Side-chain variants of a minibinder designed against chaperone modulatory protein CbpM

Target, CbpM from Acetobacteraceae: MITLETLCVRIGNVPVADVQEWIDSDWLRPEGARGHYLFREIDEARAHLIRELREDMGINDEGMPVILSLLDQLYAARRQMRRLREAISVPRENELRSRVRALLASMHD

Starting minibinder, 86 residues: PSKIMREFLELKEELSKKYPQTEVFMIIDVIFSLRGYAVFLKVLELLEEGDPKKEEELEEKIKELNQYLDVMDYFDKRFEEYRKSR

The site lay along helices of CbpM. Target Glu52 and Asp56 formed an acidic patch beside Leu49 and Met57, while a nonpolar surface ran from Leu71 through Met81 and Leu84 to Val100 and Met107, bordered by Arg78, Arg82 and Arg85. The binder faced this site with its second and third helices. All structures were predicted, and every binding outcome was calculated from their interfaces rather than measured. Each variant was compared with the reference, the best design up to that point, which was initially the starting sequence.

The first variant was L47W+L69Y. Binder Leu47, in helix 2, lay against target Val100 and made a backbone hydrogen bond to Arg97, while binder Leu69, in helix 3, sat among target Met81, Arg82 and Arg85. The calculation strongly disfavored the pair. No reliable bound arrangement emerged. Either larger ring might have crowded the interface, and this variant alone could not distinguish them.

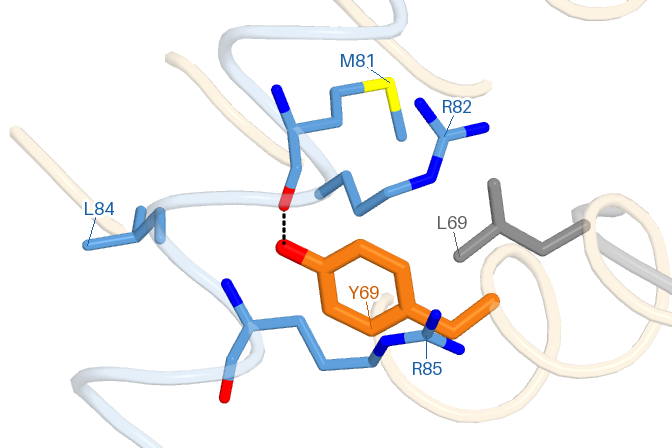
L69Y is shown with the old side chain in gray, the new one in orange, and target Met81, Arg82, Leu84 and Arg85 in blue. These views use one predicted model apiece and draw its polar contacts as dashes; the description keeps to bonds found in a majority of the models.

L47W was then made alone, replacing the leucine beside target Val100 and Arg97. The modelled interface was essentially unchanged in quality, and the mutation was not kept. Tryptophan rested against both target residues. Its tolerance here pointed to L69Y as the likely source of the preceding loss, perhaps because tyrosine did not fit the space that leucine filled.

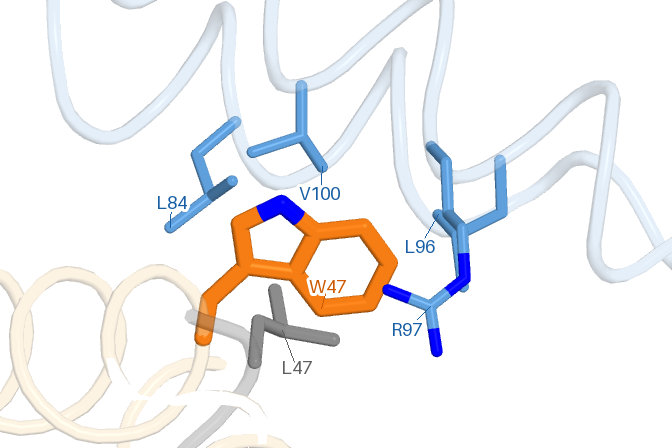
L47W is shown with target Leu84, Leu96, Arg97 and Val100.

S33M+L69D altered the helix 2 serine that touched target Leu74 and Arg78, together with the leucine beside target Met81. This was a far poorer predicted binder, and it could not be placed on the target with confidence. Although aspartate might seem suited to the nearby arginines, binder position 69 probably needed nonpolar contact with methionine and the arginines' hydrocarbon stems. A contribution from S33M could not be excluded.

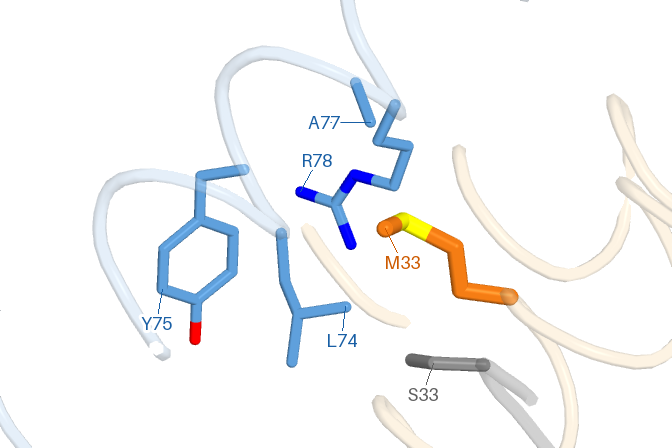
S33M is shown with target Leu74, Tyr75, Ala77 and Arg78.

F40Q removed a helix 2 ring that contacted target Gln80, Met81, Leu84 and Met107. The change was computed to be unfavorable. Glutamine hydrogen bonded to the Met81 backbone but no longer reached Met107, and the hydrogen bonds from binder Asp29 and Tyr37 to target Tyr75 and Gln80, respectively, disappeared. A new polar bond apparently could not replace an aromatic ring in this largely hydrophobic setting.

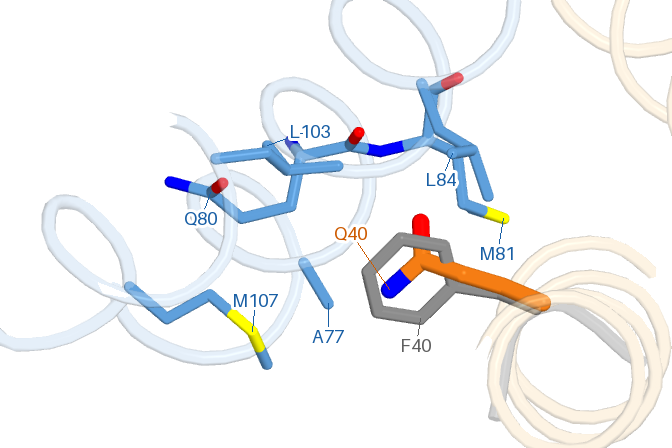
F40Q is shown with target Gln80, Met81, Leu84 and Met107.

F40W put a larger ring at the same position, among target Met81, Leu84 and Met107. The modelled interface deteriorated sharply, leaving no dependable complex to inspect. Together with the glutamine result, this suggested a pocket selective for size as well as hydrophobicity, with room for a phenyl ring but not an indole.

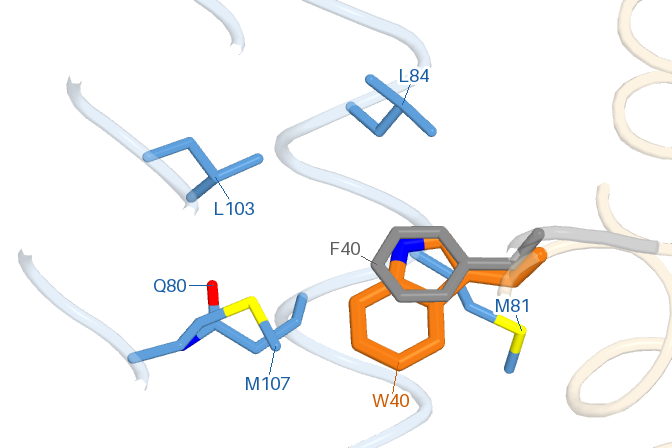
F40W is shown with target Met81, Leu84, Leu103 and Met107.

E23A+G36K changed two helix 2 residues: Glu23, which lay against target Met57, and Gly36, which only grazed target Met81. The combination was heavily disfavored by the calculation, and its binding geometry was uncertain. Glycine lets helices approach closely, so a long, charged lysine may have obstructed that approach, although its effect was not separated from that of E23A.

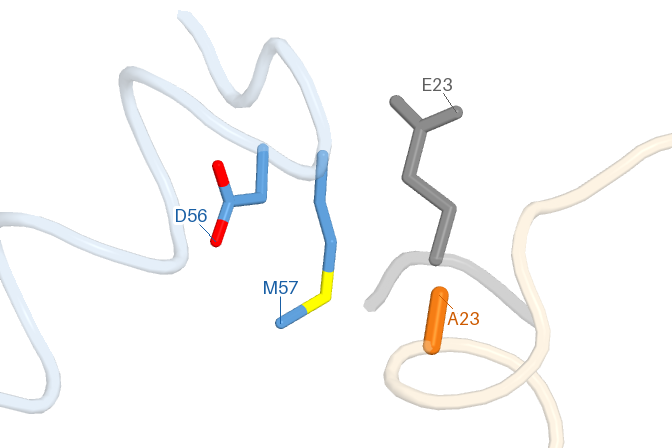
E23A is shown with target Asp56 and Met57.

In E23H+S33E, the mutations replaced the glutamate beside target Met57 and the serine beside target Leu74 and Arg78. The calculation showed no clear preference, so the reference stayed. Both new residues preserved those contacts. Binder Glu33 added a salt bridge to target Arg78, while binder Asp29 lost its hydrogen bond to target Tyr75. The gain and loss may have offset each other.

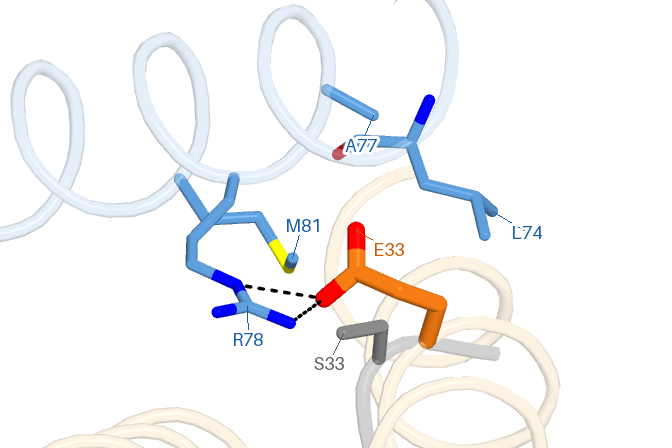
S33E is shown with target Leu74, Ala77, Arg78 and Met81.

Y37W+L69D involved binder Tyr37, which contacted target Ala77 and Met81 and hydrogen bonded to Gln80, and binder Leu69, which also met Met81. A much poorer predicted binder resulted, with no trustworthy placement on CbpM. The tryptophan could not be judged separately, but the similar fate of both L69D variants was consistent with a need for leucine at that position.

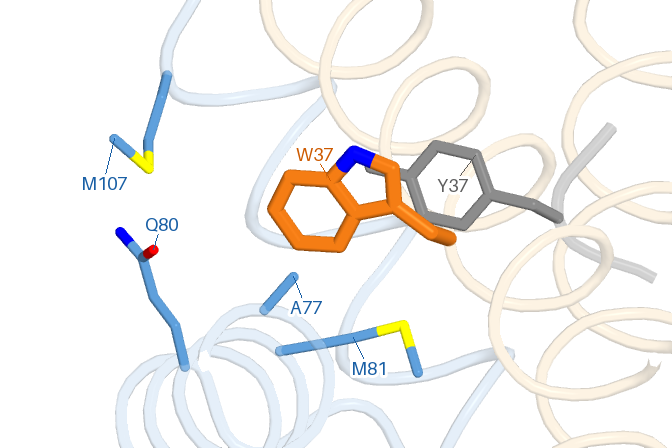
Y37W is shown with target Ala77, Gln80, Met81 and Met107.

P20N+L65F replaced a loop proline that had no persistent target contact and a helix 3 leucine that touched target Met81 and Leu84. The modelled interface improved greatly, and this variant became the reference. Binder Asn20 hydrogen bonded to the backbone of target Asp56, and nearby binder Thr22 gained contact with target Met57. Binder Phe65 retained the leucine's partners and extended to target Arg85 and Ile88, although binder Tyr37 lost its hydrogen bond. Loop anchoring, fuller hydrophobic packing or both could have accounted for the gain.

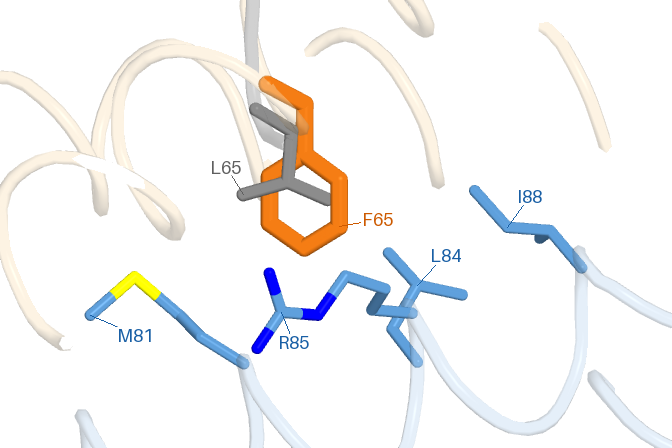
L65F is shown with target Met81, Leu84, Arg85 and Ile88.

L44F+L47Y enlarged two helix 2 leucines. The first contacted target Leu84 and Leu104, and the second contacted target Leu96 and Val100 and made a backbone hydrogen bond to Arg97. The pair was disfavored by the calculation. Binder Phe44 exchanged target Leu84 for Val100, whereas binder Tyr47 kept its partners, and polar contacts appeared elsewhere. Since position 47 had tolerated tryptophan, altered packing at 44 was a plausible but unproven cause.

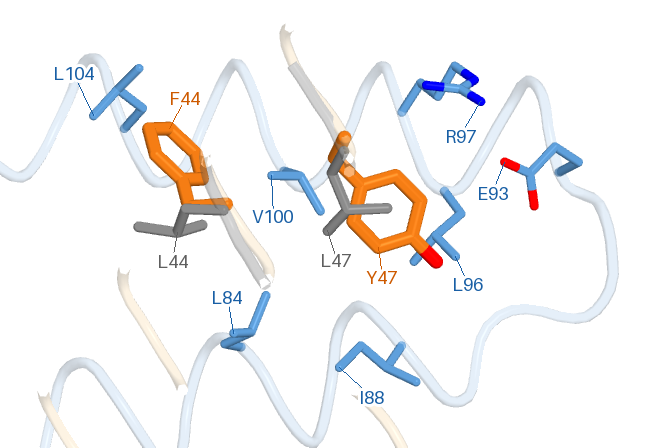
L44F+L47Y is shown with target Leu84, Leu96, Arg97, Val100 and Leu104.

M26F+Y74K changed a helix 2 methionine lying against target Leu49 and Met57 and a helix 3 tyrosine with no regular target partner. Predicted binding stayed about level, and neither mutation was retained. Binder Phe26 additionally reached target Leu53 and Leu71, the new lysine remained unengaged, and binder Phe32 lost contact with target Arg78. Touching more of the target did not in itself ensure a computed gain.

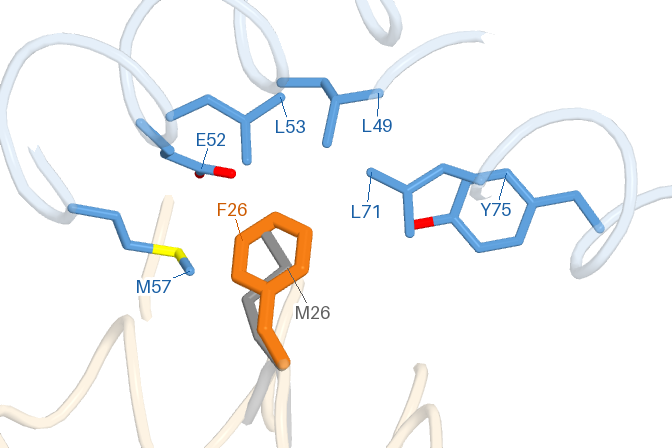
M26F is shown with target Leu49, Leu53, Met57 and Leu71.

S33T added a methyl group to the binder serine facing target Leu74 and Arg78. It was computed to be roughly neutral and was not adopted. Threonine kept the same neighbors. Binder Tyr37 recovered its hydrogen bond to target Gln80, while binder Phe32 and Phe79 lost contact with target Arg78 and Glu52, respectively, suggesting small adjustments with little net effect.

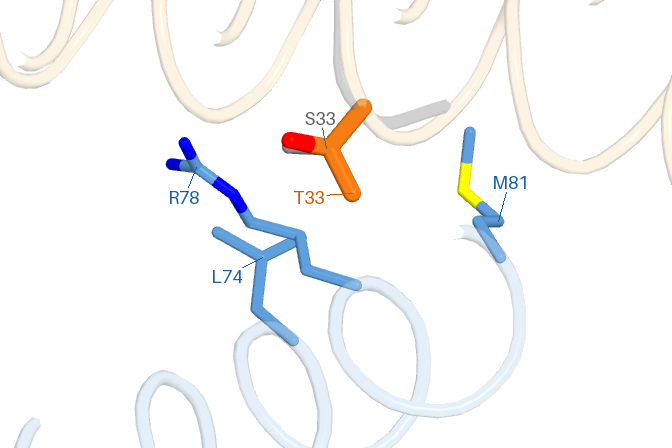
S33T is shown with target Leu74, Arg78 and Met81.

T22E+F65I affected both ends of the site. Binder Thr22 touched target Glu52, Asp56 and Met57 and hydrogen bonded to Asp56, while binder Phe65 spanned target Met81, Leu84, Arg85 and Ile88. The variant was computed to be highly unfavorable and gave no credible docked structure. Glutamate could have been repelled by the acidic patch, and isoleucine could have left the ring's space underfilled, but neither effect was isolated.

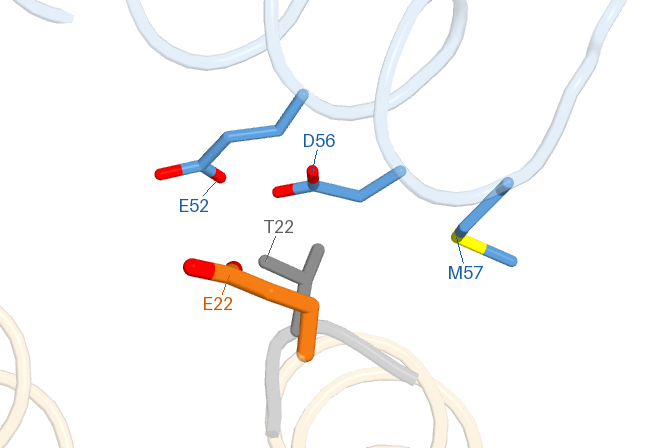
T22E is shown with target Glu52, Asp56 and Met57.

N20V+G36M replaced the loop asparagine bonded to the backbone of target Asp56 and the glycine at the edge of target Met81. A large deterioration of the modelled interface followed. Valine made no lasting target contact. The new methionine lay against Met81, but binder Phe32 and Met72 lost contact with target Arg78, as did binder Thr22 with target Met57. Loss of the loop bond and added bulk between the helices were both reasonable explanations, the latter also fitting the earlier G36K variant.

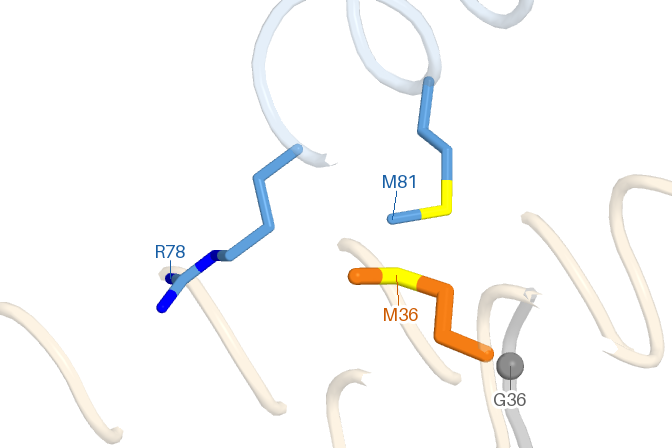
G36M is shown with target Arg78 and Met81.

S33T+F79Y revisited the serine beside target Leu74 and Arg78 and added a hydroxyl to the helix 3 phenylalanine resting on target Glu52. The calculation favored this variant, which became the reference with both mutations. Binder Tyr79 kept the ring contact and hydrogen bonded to Glu52, Thr33 kept the serine's partners, and Tyr37 again bonded to target Gln80. Because S33T alone had been neutral, the tyrosine hydroxyl probably supplied the gain, though the mutations may have cooperated.

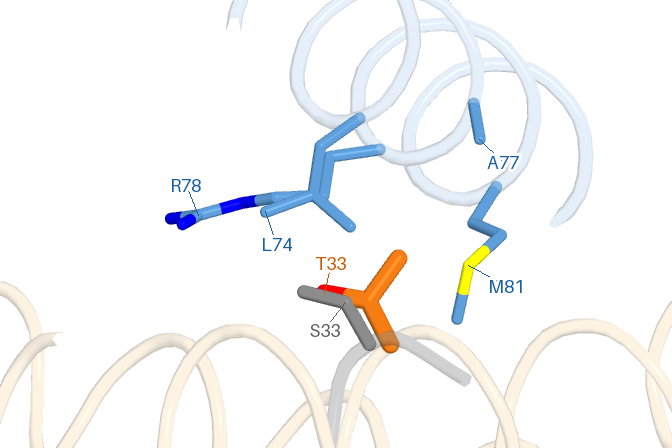
S33T is shown with target Leu74, Ala77, Arg78 and Met81.

D29F replaced a helix 2 aspartate that formed a salt bridge with target Arg78. The result was a better predicted binder, and the mutation was kept. The ring settled against target Leu71, Leu74, Tyr75 and Arg78, and binder Leu34 and Met72 gained contact with target Leu74 and Met81, respectively. Covering this nonpolar patch apparently outweighed the lost ion pair, perhaps because binder Asp76 still paired with the arginine.

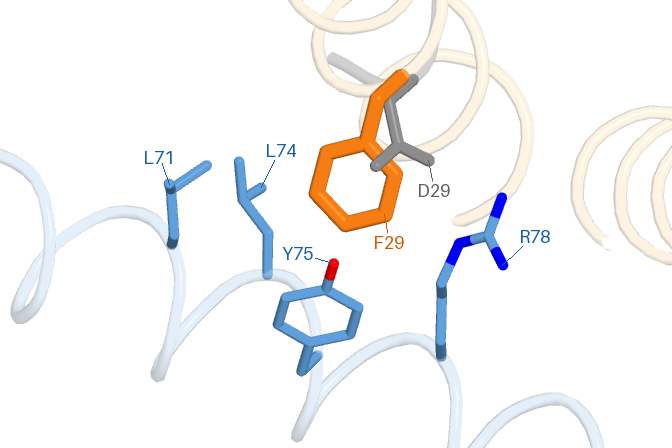
D29F is shown with target Leu71, Leu74, Tyr75 and Arg78.

The best design overall carried P20N+D29F+S33T+L65F+F79Y. It was a far better predicted binder than the starting design, and its interface was modelled with confidence.

Its sequence: PSKIMREFLELKEELSKKYNQTEVFMIIFVIFTLRGYAVFLKVLELLEEGDPKKEEELEEKIKEFNQYLDVMDYFDKRYEEYRKSR

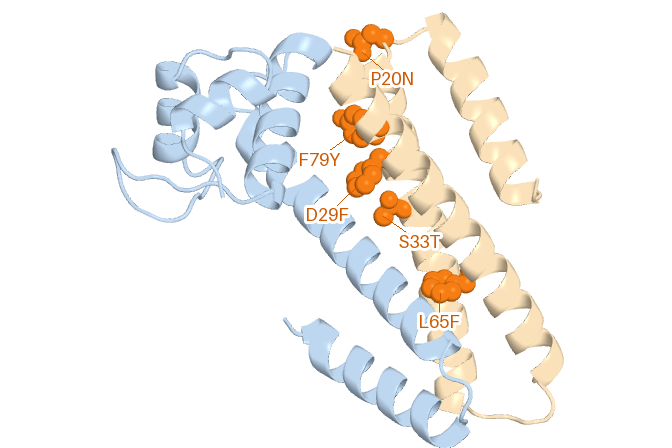
The whole final complex is shown with the target in pale blue, the binder in pale orange, and side chains that differ from the start as orange spheres.

Overall, the predictions favored a closely fitted hydrophobic center on the binder: phenylalanine at 29 against target Leu71, Leu74 and Tyr75, phenylalanines at 40 and 65 around target Met81 and Leu84, leucines at 44 and 69, and glycine at 36. At the target's acidic patch, they favored neutral hydrogen-bond donors, namely binder Asn20, Thr22 and Tyr79. Binder Asp70, Asp73 and Asp76 paired with the target's arginines, and binder Arg83 and Arg86 with its acidic residues, although these positions were not varied. Binder positions 23, 26, 33 and 47 accepted some substitutions with little computed effect.

The calculation disfavored both glutamine and tryptophan at binder position 40, and probably tyrosine or aspartate at 69. On the less certain evidence of paired mutations, it also argued against long side chains at 36, an aromatic ring at 44, a smaller residue at 65, a nonpolar residue at 20 and negative charge at 22.